# Design review: a nanobody against a PqqD family protein from Emticicia

Target sequence: MYAINENRILLTELGDEGILFDLQTNDYVSLNETLFKIMKGIEQGNNIDAIIEQLCNEFQVSEADCRADVNLALTELEAKTYIVKCVS

Starting nanobody, numbered sequentially along the chain: QVQLVESGGGSVQAGGSLRLSCAASGYTSGIIVVAWFRQAPGKGDERVAVILIPDSKANYADSVKGRFTISQDNAKNTVYLQMNSLKPEDTALYYCASMDRNTGPTYFQNWGQGTQVTVSS

Here is the predicted structure of the unmutated complex.
Amino acid sequence: MYAINENRILLTELGDEGILFDLQTNDYVSLNETLFKIMKGIEQGNNIDAIIEQLCNEFQVSEADCRADVNLALTELEAKTYIVKCVS
Amino acid sequence: QVQLVESGGGSVQAGGSLRLSCAASGYTSGIIVVAWFRQAPGKGDERVAVILIPDSKANYADSVKGRFTISQDNAKNTVYLQMNSLKPEDTALYYCASMDRNTGPTYFQNWGQGTQVTVSS
């Protein structure tokens, strides 16, 4: 389970995509539709399996491919400290 | 092209309040982030507050949390900084800056001239 790192970023929607503002660098990052939906799902408290199911249905891709892409994105986001693991 | 003009600065005793305004003019429809910075004499710049224009999400420096509030009035193209419980260490030149949503630069492109805030003990 992940949560948005509110000490590092602010997230907002811009059309079908999003932006994040990096509070440490004073820069923004554009998020494509897929990445924004991952981050929005995390912000809403959805578990990763629910996010993967939503993306697979929406983009008509296999569960295996979608899971691989989501896990890669999560690894990169966590490395940048944009998201953090929650303790259950 | 965006122009930012600050107002509302002045002198106040410790414990007092001021409200700063950052009025935007020109090509304002692309603004996506506005922040307030301050520069005290002999110190570097500090971002005290930031607001995301699309949804008004905000964040504050630890030094001002609970005392300062950033807000926006989109009809007036204006961002405000409400400063309560002011302290002498809040004395600084306060200035606003903005980012456009264009994908070229990802840093603050537009800067105001600033408004002085002086807090006496």

All structures and binding outcomes here are computed predictions, not laboratory measurements.

## 1. N59L

Binder N59, in CDR2, rests against target L10 and L23. With leucine in its place, the variant is predicted to bind far more weakly than the starting design.

No reliable pose emerges, so contacts cannot explain the loss. Despite its hydrophobic neighbours, the position may need asparagine's shape or polarity. N59 stays.

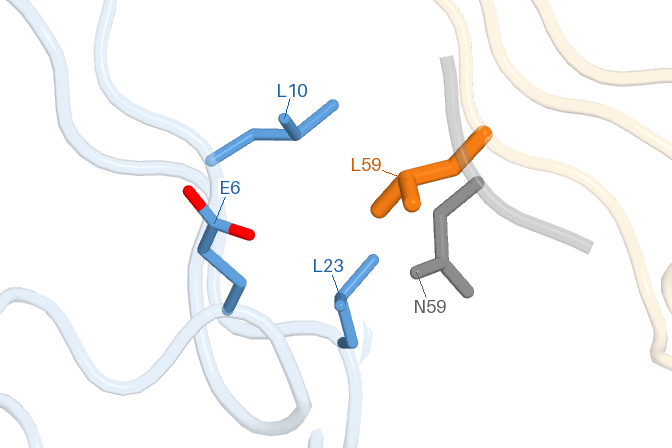
N59L beside target E6, L10 and L23, with the old side chain gray, the new one orange and target residues blue. Here and below, any dashes link polar atoms that lie close in one sampled model; only those that persist from model to model count as bonds in the text.

## 2. M99P

Binder M99, in CDR3, lies against target F21, D27 and Y28. Carrying M99P, the binder is expected to engage the target less readily.

P99 makes no lasting contact, binder T106 loses its backbone hydrogen bond with target Y28, and binder R101 shifts from target L14 to Y28. Proline probably both removes packing and distorts the loop, and it is dropped.

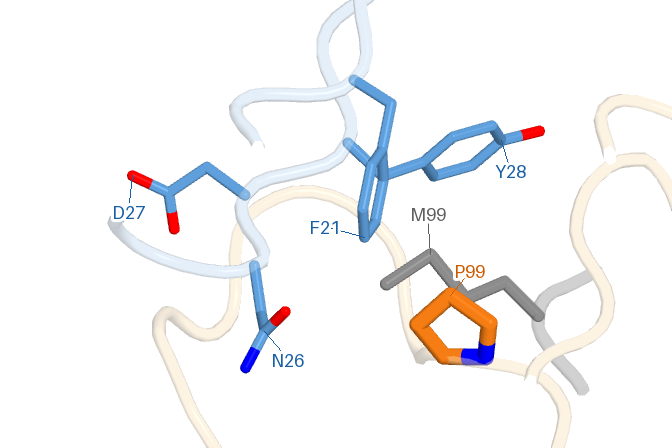
M99P with target F21, N26, D27 and Y28.

## 3. L52K+K57L+F108R

In CDR2, binder L52 touches target L10, T12 and F21, while binder K57 hydrogen-bonds to the target L11 backbone and forms a salt bridge with E43. Binder F108, in CDR3, meets target F21 and N26. Predicted binding falls sharply with these mutations.

The variant has no dependable pose and is discarded. Putting charges against F21 and removing a salt bridge could each hurt, but their effects are not separated here.

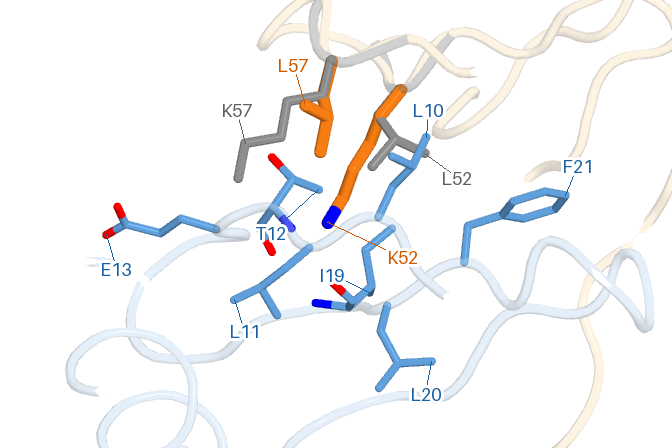
L52K+K57L laid onto the earlier design's pose, near target L10, L11, T12 and F21.

## 4. D55I+D100T+T106F

Binder D55, in CDR2, hydrogen-bonds to target T12. In CDR3, D100 grazes target Y28, while T106 leans on it and pairs with its backbone. Against the best design so far, still the starting sequence, modelled binding is much weaker.

The binder's placement becomes uncertain. Phenylalanine might crowd the backbone pairing at Y28, though no single mutation can be blamed. None is kept.

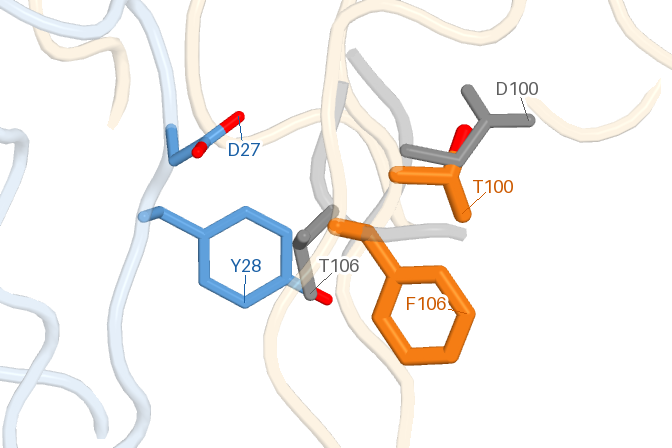
D100T+T106F beside target D27 and Y28.

## 5. D55Y

Binder D55, which both touches and hydrogen-bonds to target T12, now changes alone. With D55Y, the binder is predicted to bind about as before.

Y55 lies against target E13, and the backbone of binder P54 picks up a hydrogen bond to T12. This may compensate for the lost aspartate, which appears replaceable. With no clear gain, D55 stays.

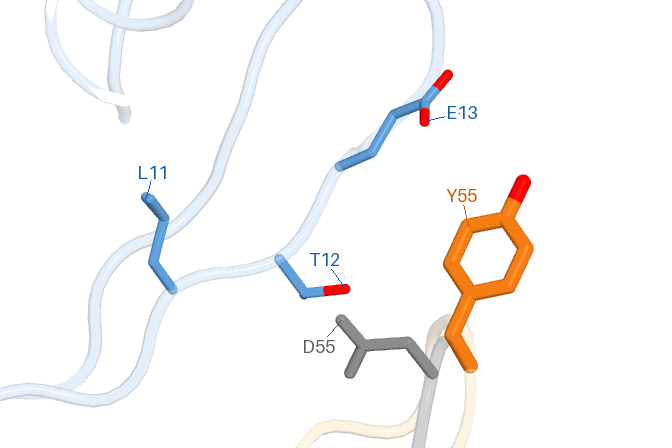
D55Y with target L11, T12 and E13.

## 6. P54G+D55S+N59F

Binder P54 and D55 both contact target T12, and binder N59 sits against target L10 and L23. Computed binding drops steeply for this CDR2 variant.

It settles into no convincing pose and is set aside. N59F echoes the earlier hydrophobic mutation at that position, but glycine and serine could also loosen the loop.

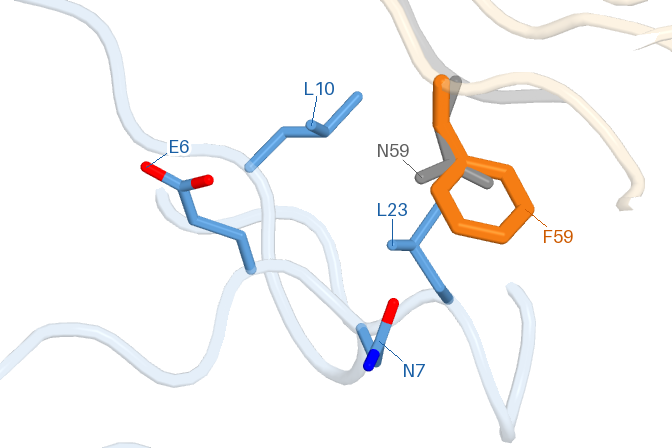
N59F near target E6, N7, L10 and L23.

## 7. K57Y

Binder K57 touches target L11, bonds to its backbone and pairs with E43, although it also sits near the like charge of target K40. The K57Y variant is predicted to bind far more weakly than the best design so far.

Its contacts cannot be assigned reliably. The likely inference is that lysine's salt bridge and hydrogen bond outweigh any repulsion from K40. K57 stays.

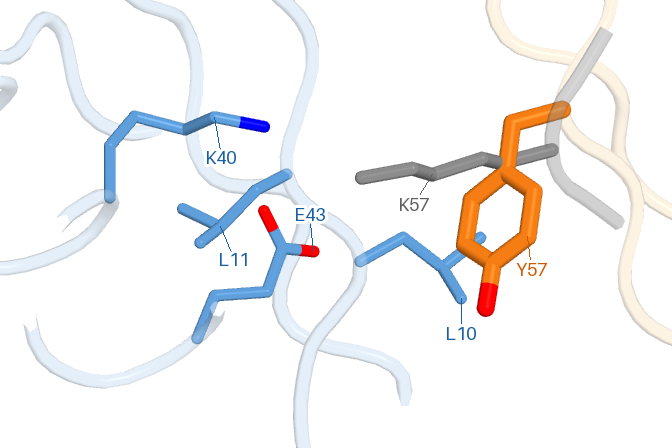
K57Y among target L10, L11, K40 and E43.

## 8. N59R+Y107L

Binder N59 contacts target L10 and L23, while Y107, in CDR3, only brushes target N26 and D27. With both mutations, the binder is expected to bind less readily.

R59 keeps the leucine contacts and adds a hydrogen bond to the target E6 backbone, and L107 skims D27. These contacts do not explain the decline, and neither mutation is carried forward.

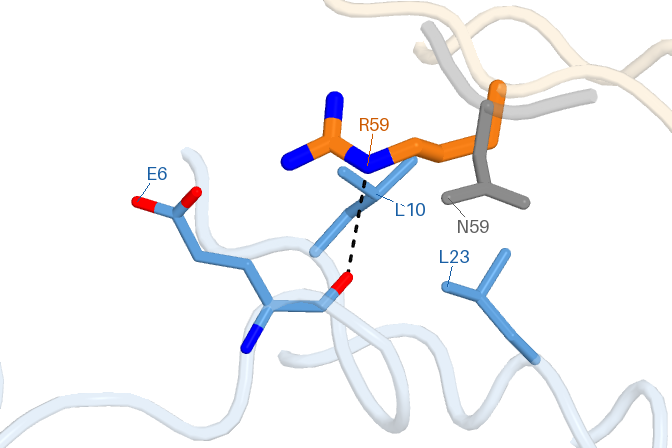
N59R with target E6, L10 and L23.

## 9. L52Q

Binder L52 sits against target L10, T12 and F21. On mutation to glutamine, predicted binding goes down by a wide margin.

No trustworthy pose remains. Together with the variant containing L52K, this suggests that the largely nonpolar patch takes polar side chains poorly. L52 stays.

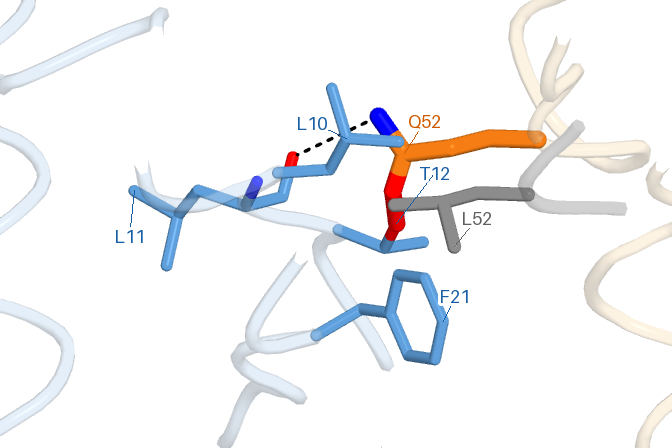
L52Q beside target L10, L11, T12 and F21.

## 10. V33I+Y107S

Binder V33, in CDR1, touches target F21, and binder Y107 lies at the fringe of target N26 and D27. The variant is predicted to bind more tightly and becomes the best design so far.

I33 reaches target I19 as well as F21, S107 stays peripheral, and binder L52 loses contact with F21. Either fuller packing at 33 or removal of a little-used aromatic ring at 107 could account for the gain.

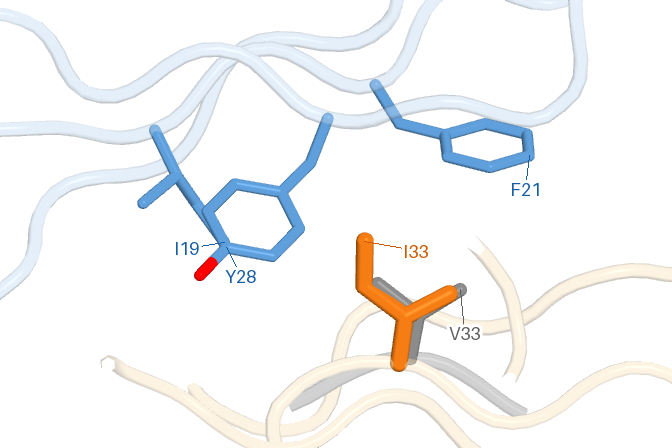
V33I with target I19, F21 and Y28.

## 11. R101L

Binder R101, in CDR3, rests on target L14. Carrying R101L, the binder is modelled to engage the target more readily, and the mutation is kept.

L101 contacts both L14 and Y28 of the target. Leucine probably suits these aliphatic and aromatic surfaces because it covers them without bringing a charge along.

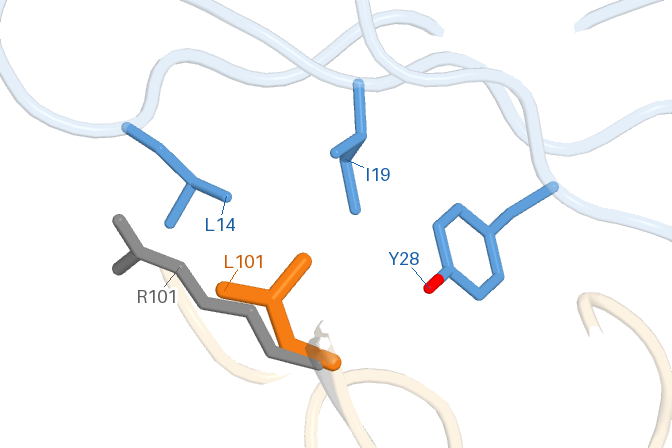
R101L beside target L14, I19 and Y28.

## 12. G30S

Binder G30, in CDR1, has no persistent contact with the target. With G30S, predicted binding essentially stays put.

Serine finds no steady partner either, as expected for a position outside the interface. G30 is retained.

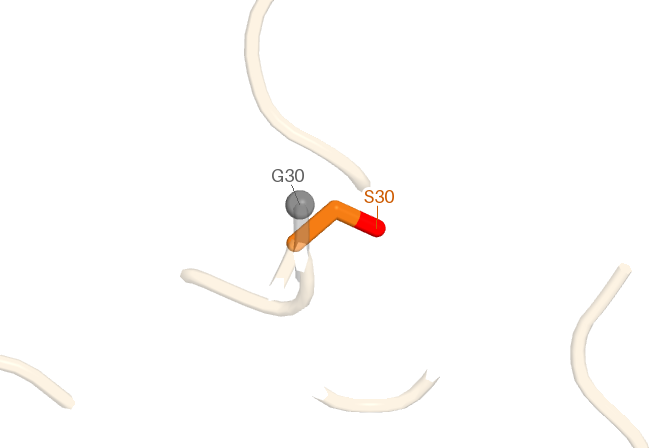
G30S, with no target residue close enough to be drawn.

## 13. I33V

This mutation restores the original valine at binder position 33, where isoleucine now contacts only target F21. The variant and the best design so far are predicted to bind about equally.

V33 also touches F21, so the extra carbon seems to matter little. That points toward Y107S as the source of the earlier gain, although R101L has since changed the background. I33 stays.

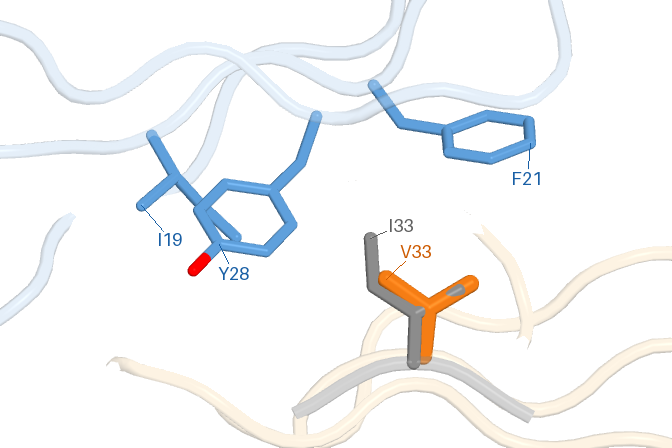
I33V with target I19, F21 and Y28.

## 14. I32T+I33T+V50L

Binder I32, in CDR1, lies against target I19 and Y28. Its neighbour I33 and the CDR2 residue V50 both meet target F21. With these mutations, the binder is expected to bind less readily.

T32 hardly reaches Y28, T33 keeps F21 and hydrogen-bonds to Y28, and L50 spans target F21 and L23. Binder I31 takes up the I19 and Y28 contacts, while binder R47 stops packing against target L23. The new polar bonds may not repay the lost hydrophobic surface, but V50L could also contribute. The variant is dropped.

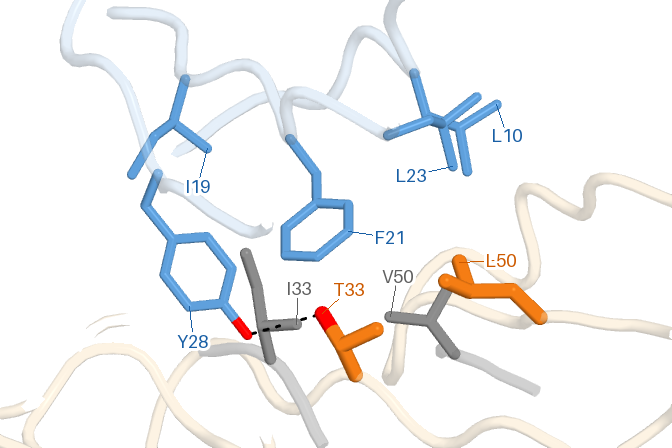
I33T+V50L among target L10, I19, F21, L23 and Y28.

## 15. P54L+M99I+P105T

Binder P54 touches target T12, binder M99 covers target F21, D27 and Y28, and P105, in CDR3, grazes Y28. Predicted binding goes up, and all three mutations are carried forward.

I99 keeps F21 and Y28 but gives up D27. L54 only brushes target T12, E13 and L14, and T105 remains marginal. A branched side chain may fit the aromatic pair better, or removing prolines may relax the loops, so the credit belongs to the set.

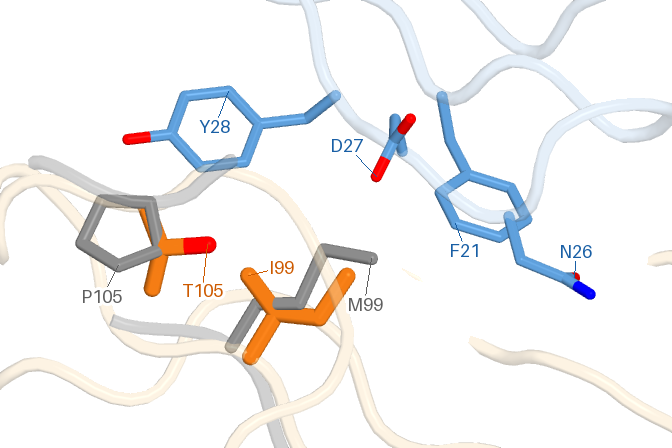
M99I+P105T near target F21, N26, D27 and Y28.

## 16. L101G

Binder L101 bridges target L14 and Y28. Compared with the best design so far, the L101G variant is predicted to bind more weakly.

G101 scarcely reaches Y28, and binder N102 loses its backbone hydrogen bond to that residue. Leucine likely supplies packing and steadies the adjoining backbone, and it stays.

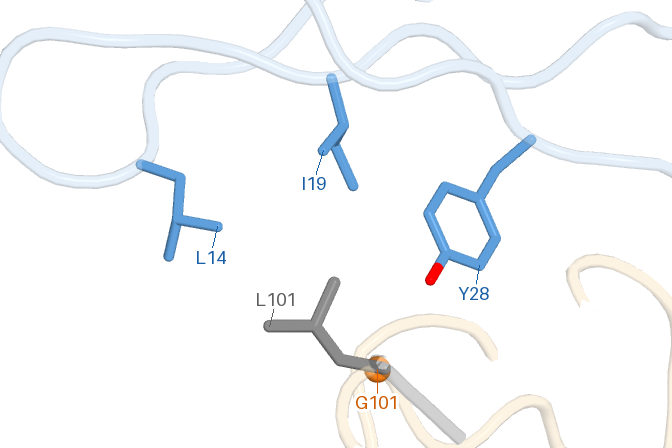
L101G with target L14, I19 and Y28.

## 17. N59D+I99S+N102H

Binder N59 touches target L10 and L23. In CDR3, I99 meets target F21 and Y28, and the N102 backbone bonds to Y28. Carrying these mutations, the binder is modelled to bind less readily.

D59 and H102 preserve their predecessors' contacts, but S99 loses F21. Gains elsewhere, including binder L52 against F21, do not rescue the variant. Lost packing at 99 or new charge at 59 may be responsible, and none of the mutations is kept.

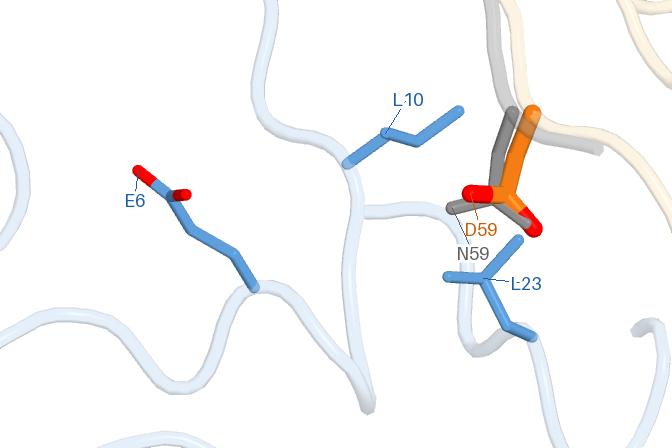
N59D beside target E6, L10 and L23.

## What this target wants from a binder

The best design overall carries V33I+P54L+M99I+R101L+P105T+Y107S. It has a confidently modelled interface and is predicted to bind far better than the start.

Final sequence: QVQLVESGGGSVQAGGSLRLSCAASGYTSGIIIVAWFRQAPGKGDERVAVILILDSKANYADSVKGRFTISQDNAKNTVYLQMNSLKPEDTALYYCASIDLNTGTTSFQNWGQGTQVTVSS

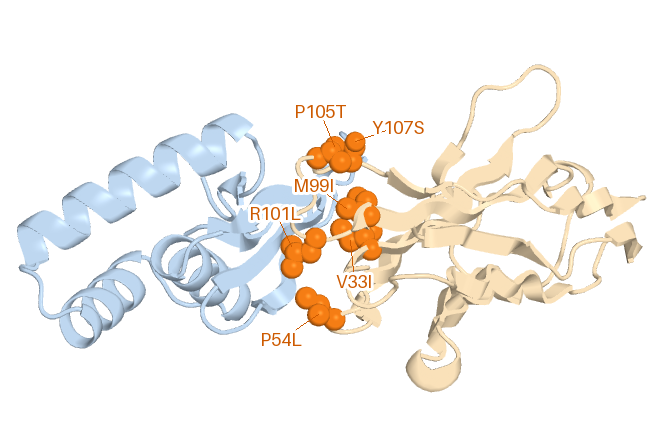
The final complex, with the target pale blue, the binder pale orange and side chains that differ from the start as orange spheres.

The predictions favor hydrophobic cover over the target's strands, especially F21 and Y28. Binder I33, V50, I99 and F108 surround F21, while binder I32, I99 and L101 meet Y28. Leucine at 101 has the clearest support, outperforming both arginine and glycine. Position 99 accommodates methionine or isoleucine, position 33 takes valine or isoleucine, and position 52 favors leucine against target L10 and T12.

Polar contacts frame this patch. The predictions favor keeping binder K57 for target E43 and the L11 backbone, and binder N59 beside target L10 and L23. The backbones of binder N102 and T106 bond to Y28. Binder framework residue R47 bonds to target N26 and the L23 backbone, though no variant tests its importance.

The modelled outcomes argue against polar side chains at binder position 52, loss of lysine at 57, hydrophobic replacements at 59, proline at 99 and glycine at 101. Charges at 59 or 108, serine at 99 and threonines at 32 and 33 also look unfavorable, but that evidence comes only from combined mutations.